The surface this nanobody covers runs from a helix, through a loop, and onto a beta strand of its target, an Lrp/AsnC family transcriptional regulator from Alphaproteobacteria. All the structures and binding outcomes here are computed, and none has been measured.

The target sequence: MALVFVQFRCTPGQTYDVANAIWDREVVSELYSTSGDYDLIAKVYIPEDQDVGHYLSSRLFDIPGIQRTLTTMTFKAF

The starting nanobody: QVQLQESGGGLVQAGGSLRLSCAASGFTGLIVVMGWYRQAPGKEREFVAAIWVYGGIKYADSVKGRFTISRDNAKNTVYLQMNSLKPEDTAVYYCAAIEHKDFLDKRYWGQGTQVTVSS

The two are predicted to dock like this:
Amino acid sequence: MALVFVQFRCTPGQTYDVANAIWDREVVSELYSTSGDYDLIAKVYIPEDQDVGHYLSSRLFDIPGIQRTLTTMTFKAF
Amino acid sequence: QVQLQESGGGLVQAGGSLRLSCAASGFTGLIVVMGWYRQAPGKEREFVAAIWVYGGIKYADSVKGRFTISRDNAKNTVYLQMNSLKPEDTAVYYCAAIEHKDFLDKRYWGQGTQVTVSS
Repeated sequence: MALVFVQFRCTPGQTYDVANAIWDREVVSELYSTSGDYDLIAKVYIPEDQDVGHYLSSRLFDIPGIQRTLTTMTFKAF
Repeated sequence: QVQLQESGGGLVQAGGSLRLSCAASGFTGLIVVMGWYRQAPGKEREFVAAIWVYGGIKYADSVKGRFTISRDNAKNTVYLQMNSLKPEDTAVYYCAAIEHKDFLDKRYWGQGTQVTVSS
């Protein structure tokens, strides 16, 4: 499993609804609200043989309040 | 410039059929999924159907068995065949797509097409 962090930009006013919907998909291990240009950050484990864009979109497309995601790859835990 | 252009909406009697189309243009990244949402007056926009670039398909429970989504890759166009229409299907139908480019996924919306189902 590869670890990535995903930040979510949500439709204004819908962040908590989006957070609940993301959580219910059982795709994230941790999910937090954040300040700044994005509204949520998640910790996501992805099978190493899977395309990241495909993995995320197949599990999240039906959540209309997600406007944008930014995925940060990780390489080593310390 | 990225565009999603819907067509095929209109007025139809209950029990009738319509076929919606959505043509995508101007994308520089991979369109990983295209699909349809709808929004009735005073309600939130709700998911209807989606088709993934790898061929996966998903429908909302309320439309299963009545609606069929398909894609023409040569035309970058997605279709929604809507059969056995009910007054409850009356809404503005929006095409939606997710573009994947580098590690950024962006959702795009079309302008919407009105579907009105009369009794």

Numbering is sequential along each chain and follows no antibody scheme. In the starting model, Phe61 of the target's loop sits among the binder's Val33, Tyr37, Phe47, Ala50, Trp52 and Ile98. The binder's CDR2 meets the target's helix at His54, Ser57 and Ser58, while CDR3 pairs backbone to backbone with the strand at Gln67, Thr69 and Thr71. Each round mutates the working design, meaning the best one so far, and is judged against it.

Round 1 pairs V33W in CDR1 with D105S in CDR3, and predicted affinity falls sharply. In the starting design, Val33 rests against the target's Phe61, and Asp105 makes a backbone hydrogen bond with the target's Thr69. The variant has no reliable docked position, so its contacts are unknown. Tryptophan may be too bulky for the valine's space, but the two mutations cannot be judged separately.

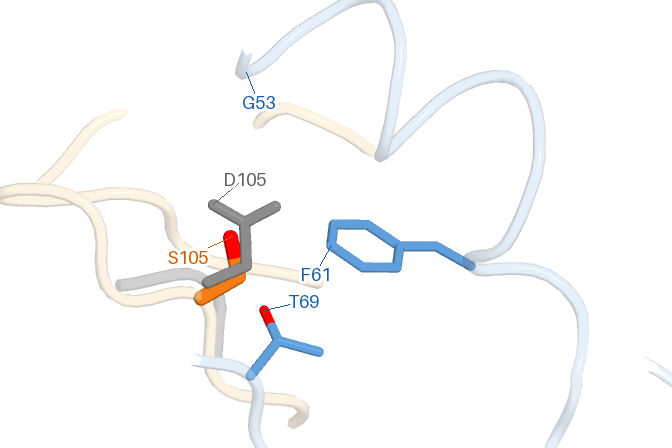
D105S near the target's Gly53, Phe61 and Thr69, with the old side chain in gray, the new one in orange and target residues in blue. Here and below, any dashes link polar atoms that lie close in one sampled model; the discussion ignores those that don't recur across predictions.

In round 2, there is reason to expect that G56T and I98L together make binding stronger. Gly56 in CDR2 has no consistent partner, whereas threonine offers a hydroxyl group and hydrogen bonds to the target's His54. In CDR3, Leu98 lies against the target's Phe61, as isoleucine did. Either change could account for the gain, which comes even though the binder's Leu104 loses contact with the target's Arg68. Both mutations enter the working design.

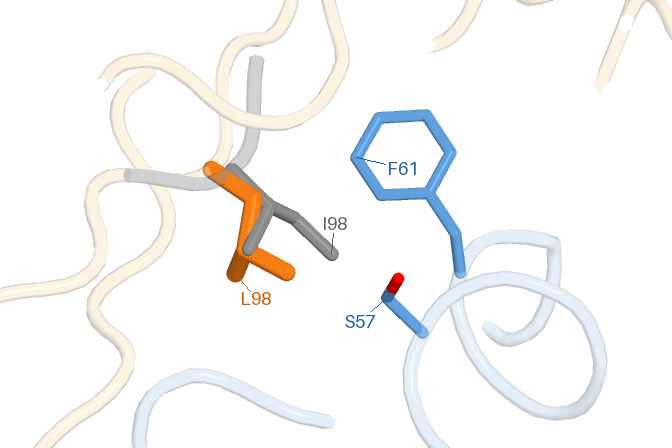
I98L beside the target's Ser57 and Phe61.

Round 3's CDR3 mutations, K106R and R107S, likely make the nanobody a much looser binder. Beforehand, Lys106 only grazes the target's Gln67 and Arg68. Arg107 does far more, hydrogen bonding to the target's backbone at Phe61, Ile63 and Ile66, leaning on Phe61 and Pro64, and pairing its own backbone with Gln67. The variant cannot be placed with confidence. Serine's short reach is a plausible cause, though K106R may contribute.

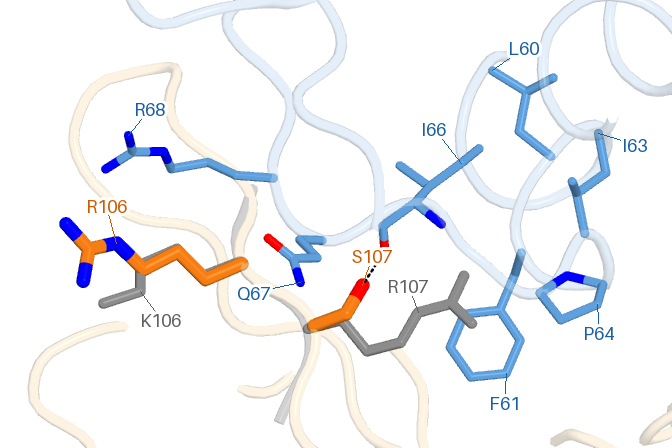
K106R and R107S with the target's Phe61, Ile63, Pro64, Ile66, Gln67 and Arg68.

When round 4 introduces G35P and L98N, the computed verdict is a severe impairment. In the working design, Gly35 of CDR1 just brushes the target's Phe61 and Leu98 sits against it, but the variant yields no trustworthy complex. Proline could distort the backbone, and asparagine puts a polar amide where a hydrocarbon met the ring. Either might be enough.

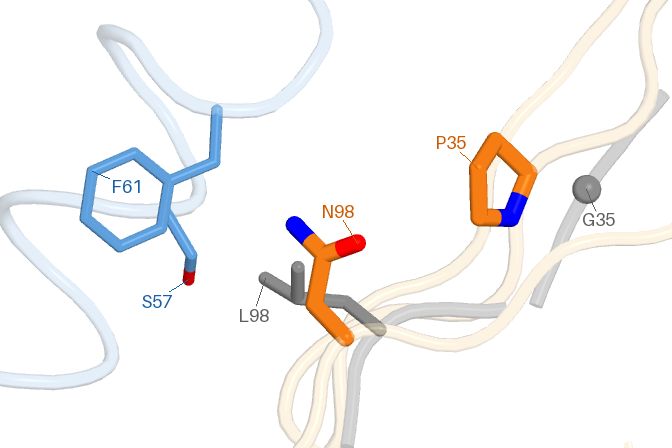
G35P and L98N near the target's Ser57 and Phe61.

For round 5, consider A96V, at the base of CDR3. Predicted affinity rises by a wide margin. Alanine hardly reaches the target's Phe61, while valine, with two more carbons, makes proper contact and probably fills a gap beside the ring.

The binder's other residues adjust too. Tyr37 trades its packing against the target's Phe61 for Asp62, and Arg107 gains a hydrogen bond to the target's Leu60 backbone and contact with Ile66. Both Arg107 and Trp109 stop resting on the target's Pro64. A96V is carried forward.

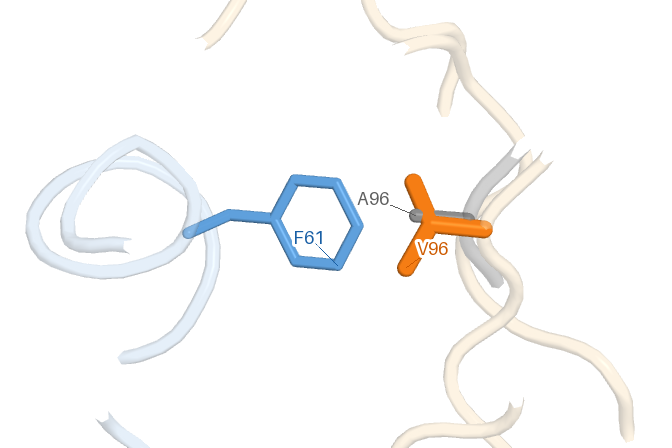
A96V next to the target's Phe61.

Round 6 brings T56Q and R107F, which can be expected to weaken binding. Gln56 touches and hydrogen bonds to the target's His54, just as threonine does. Phe107 lies against the target's Phe61, Ile66 and Gln67 and keeps the backbone pairing with Gln67. Its ring has no donor groups, however, and arginine's hydrogen bonds to the target's loop disappear. That loss seems the likelier explanation, and neither mutation is kept.

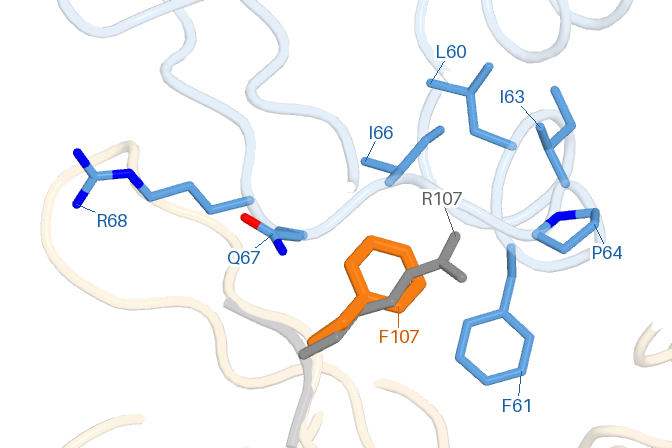
R107F among the target's Leu60, Phe61, Ile63, Ile66 and Gln67.

V33S, alone in round 7, likely gives a far looser binder. Valine presents a branched, nonpolar surface to the target's Phe61, and with serine there the model finds no dependable way to dock. A small polar side chain presumably leaves the ring poorly covered.

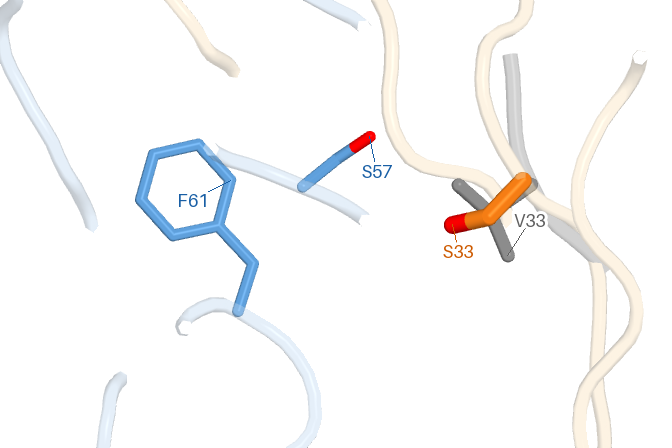
V33S beside the target's Ser57 and Phe61.

With V33W and R107V in round 8, the prediction is a major impairment. The pair replaces both the valine that meets the target's Phe61 and the arginine that bonds to the surrounding backbone, and the resulting complex is too uncertain to read. Crowding at binder position 33 and lost hydrogen bonds at 107 are both reasonable suspects.

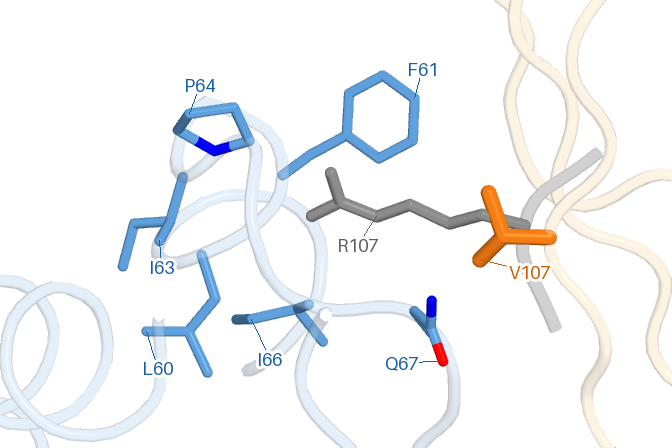
R107V, with the variant laid onto the earlier design's pose, near the target's Leu60, Phe61, Ile63 and Ile66.

Take W52Y in CDR2 for round 9. Modelled affinity drops steeply. Trp52 spreads across the target's His54, Ser57, Ser58 and Phe61 and hydrogen bonds to Ser57. Tyrosine still touches His54 and Ser57 but gives up the rest, including the hydrogen bond. Being aromatic appears not to be enough here, perhaps because it takes tryptophan's larger double ring to span helix and loop.

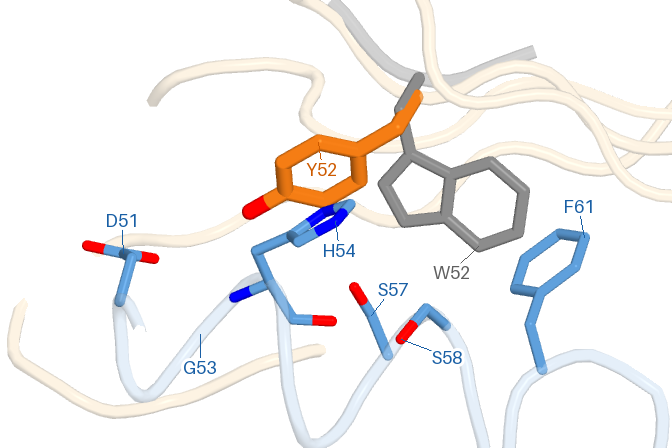
W52Y with the target's His54, Ser57, Ser58 and Phe61.

In round 10, V33M is expected to make binding much weaker. Valine's contact with the target's Phe61 gives way to a model with no convincing binding arrangement. Methionine is also hydrophobic, but it is longer and more flexible. Taken with the serine result, this suggests that the position needs valine's compact shape as well as its nonpolar character.

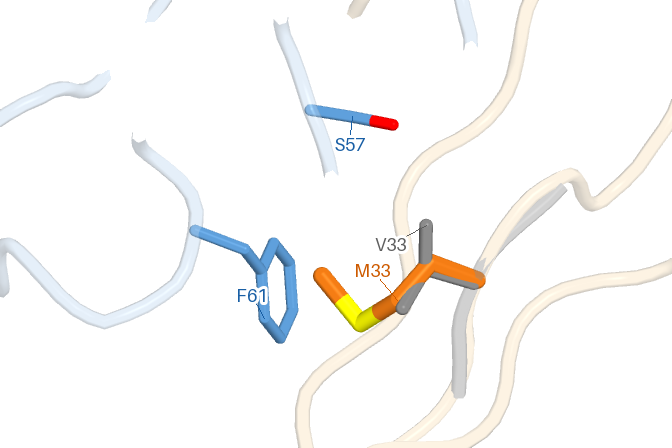
V33M, superimposed on the earlier design's pose, beside the target's Ser57 and Phe61.

Round 11's R107N probably loosens binding a great deal. Arginine's long side chain ends in a guanidinium group, well suited to donating hydrogen bonds to backbone carbonyls such as those of the target's Leu60, Phe61, Ile63 and Ile66. Asparagine is a donor too, yet the variant has no reliable placement. It may simply be too short to do the same job.

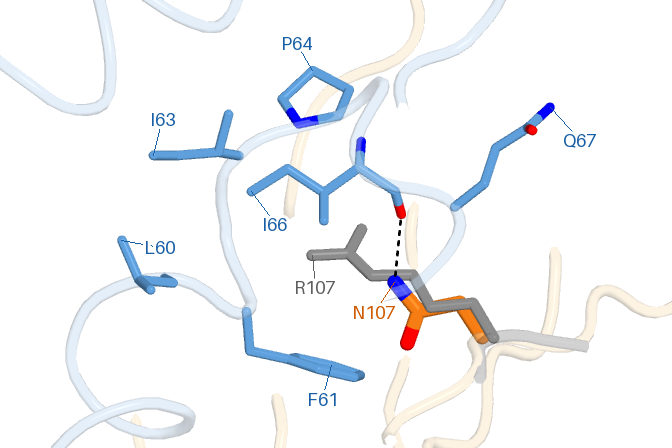
R107N near the target's Leu60, Phe61, Ile63, Ile66 and Gln67.

Introduce F103D and K106T in round 12, and the computed verdict is an improvement. Asp103 loses phenylalanine's contact with the target's Met73 but retains the backbone hydrogen bond with Thr71. Further along CDR3, Lys106 holds a positive charge near the target's positive Arg68, whereas Thr106 hydrogen bonds to that arginine. Swapping repulsion for a hydrogen bond could explain the gain, although neither mutation is tested alone. Both join the working design.

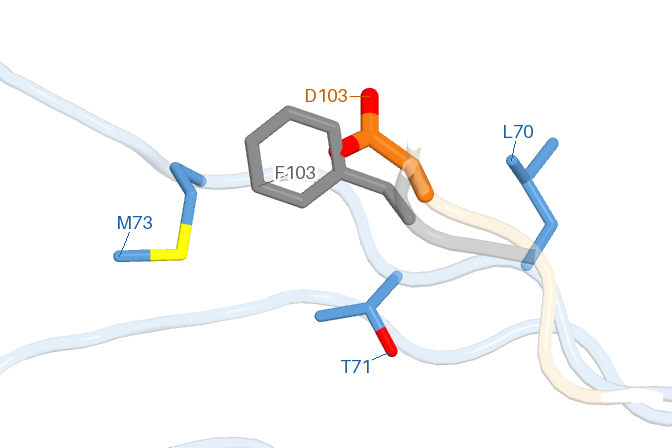
F103D alongside the target's Leu70, Thr71 and Met73.

Round 13 combines L98I with R107G, and predicted affinity is greatly lowered. Leu98 and Arg107 both contact the target's Phe61 in the working design, while the variant's position on the target is unresolved. Isoleucine met that ring in the starting design, so suspicion falls mainly on glycine, which has no side chain to replace arginine's hydrogen bonds.

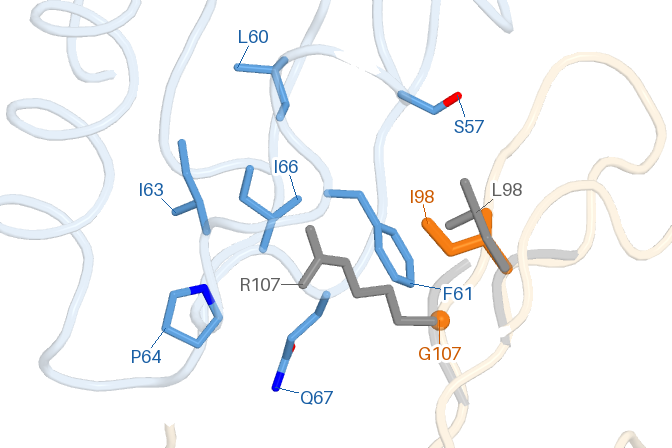
L98I and R107G, overlaid on the earlier design's pose, with the target's Ser57, Leu60, Phe61, Ile63 and Ile66.

For round 14, there is reason to expect that D103G and D105F make binding weaker. The backbone hydrogen bonds to the target's Thr71 and Thr69 both survive, and Phe105 even adds contact with the target's Gly53. The contacts do not explain the decline, and the working design keeps both aspartates.

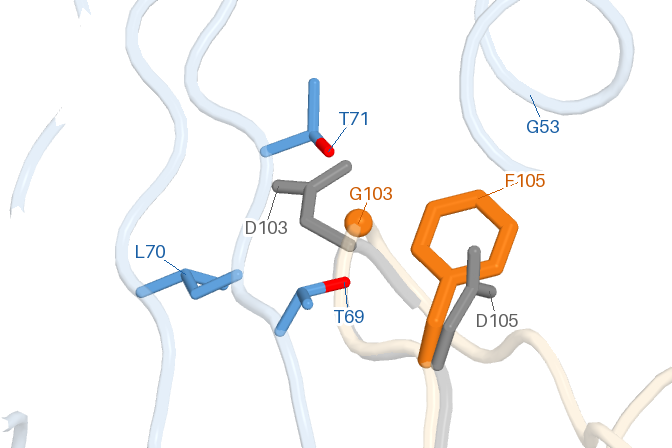
D103G and D105F with the target's Gly53, Thr69, Leu70 and Thr71.

Y54S and D103G, in round 15, likely leave the binder neither tighter nor looser. In CDR2, Tyr54 rests against the target's His54, and serine hydrogen bonds to it instead. Gly103 preserves the bond to the target's Thr71, which needs only backbone atoms. Both positions seem tolerant, unless opposing effects cancel. The working design stays as it is.

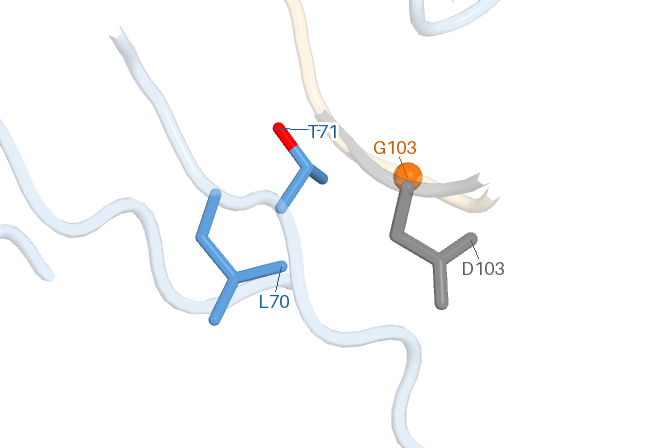
D103G beside the target's Leu70 and Thr71.

When V33S accompanies D103G in round 16, the modelled result is a large impairment. Gly103 again keeps its backbone bond to the target's Thr71, but Ser33 scarcely reaches the target's Phe61, which valine covered. Since V33S alone did similar harm in round 7, it is the probable cause.

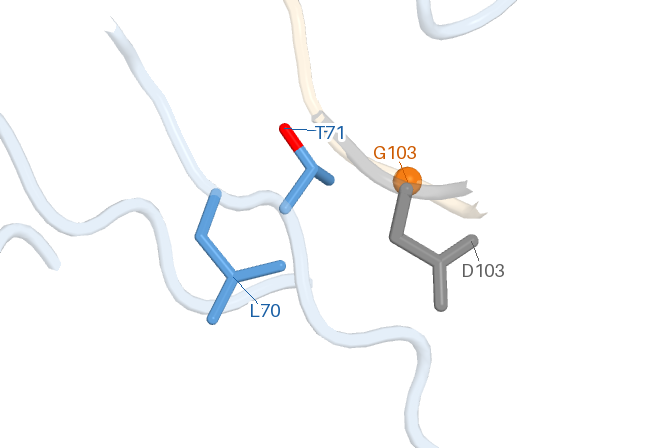
D103G with Leu70 and Thr71 of the target.

The best design overall is the one from round 12. It carries G56T, A96V, I98L, F103D and K106T, has a confidently modelled interface, and is predicted to bind far better than the start.

Its sequence: QVQLQESGGGLVQAGGSLRLSCAASGFTGLIVVMGWYRQAPGKEREFVAAIWVYGTIKYADSVKGRFTISRDNAKNTVYLQMNSLKPEDTAVYYCVALEHKDDLDTRYWGQGTQVTVSS

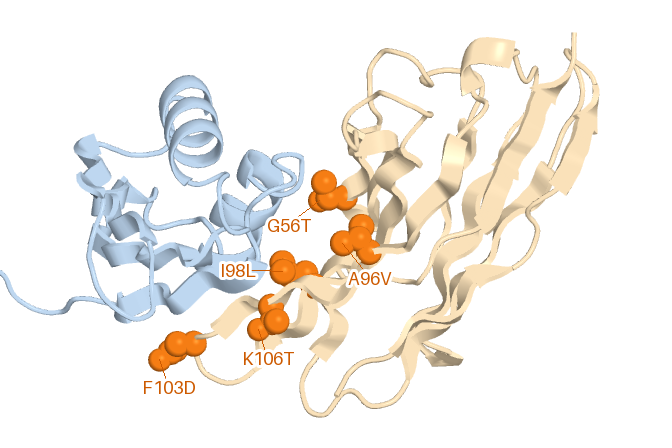
The whole final complex, with the target in pale blue, the binder in pale orange and side chains that differ from the start as orange spheres.

Against this target, the predictions favor above all a close-fitting hydrophobic pocket for its Phe61. The binder builds one from Val33, Phe47, Ala50, Trp52, Val96 and Leu98, with Tyr37 hydrogen bonding to the phenylalanine's backbone. Valine does much better than alanine at 96, and than serine or methionine at 33. Position 52 favors tryptophan, which also covers the target's helix, and 107 favors arginine, which reaches the backbone of the target's loop.

Around that core, the models favor a CDR3 that pairs with the target's strand through the backbone of positions 103, 105 and 107. Threonines at 56 and 106 supply neutral hydrogen bond partners for the target's His54 and Arg68, though each arrived with another mutation, and side chains at binder positions 54 and 103 look more negotiable. The predictions argue against polar or oversized replacements in the pocket, a smaller ring at 52, any of the tested substitutes for Arg107 and, more tentatively, a positive charge beside the target's Arg68.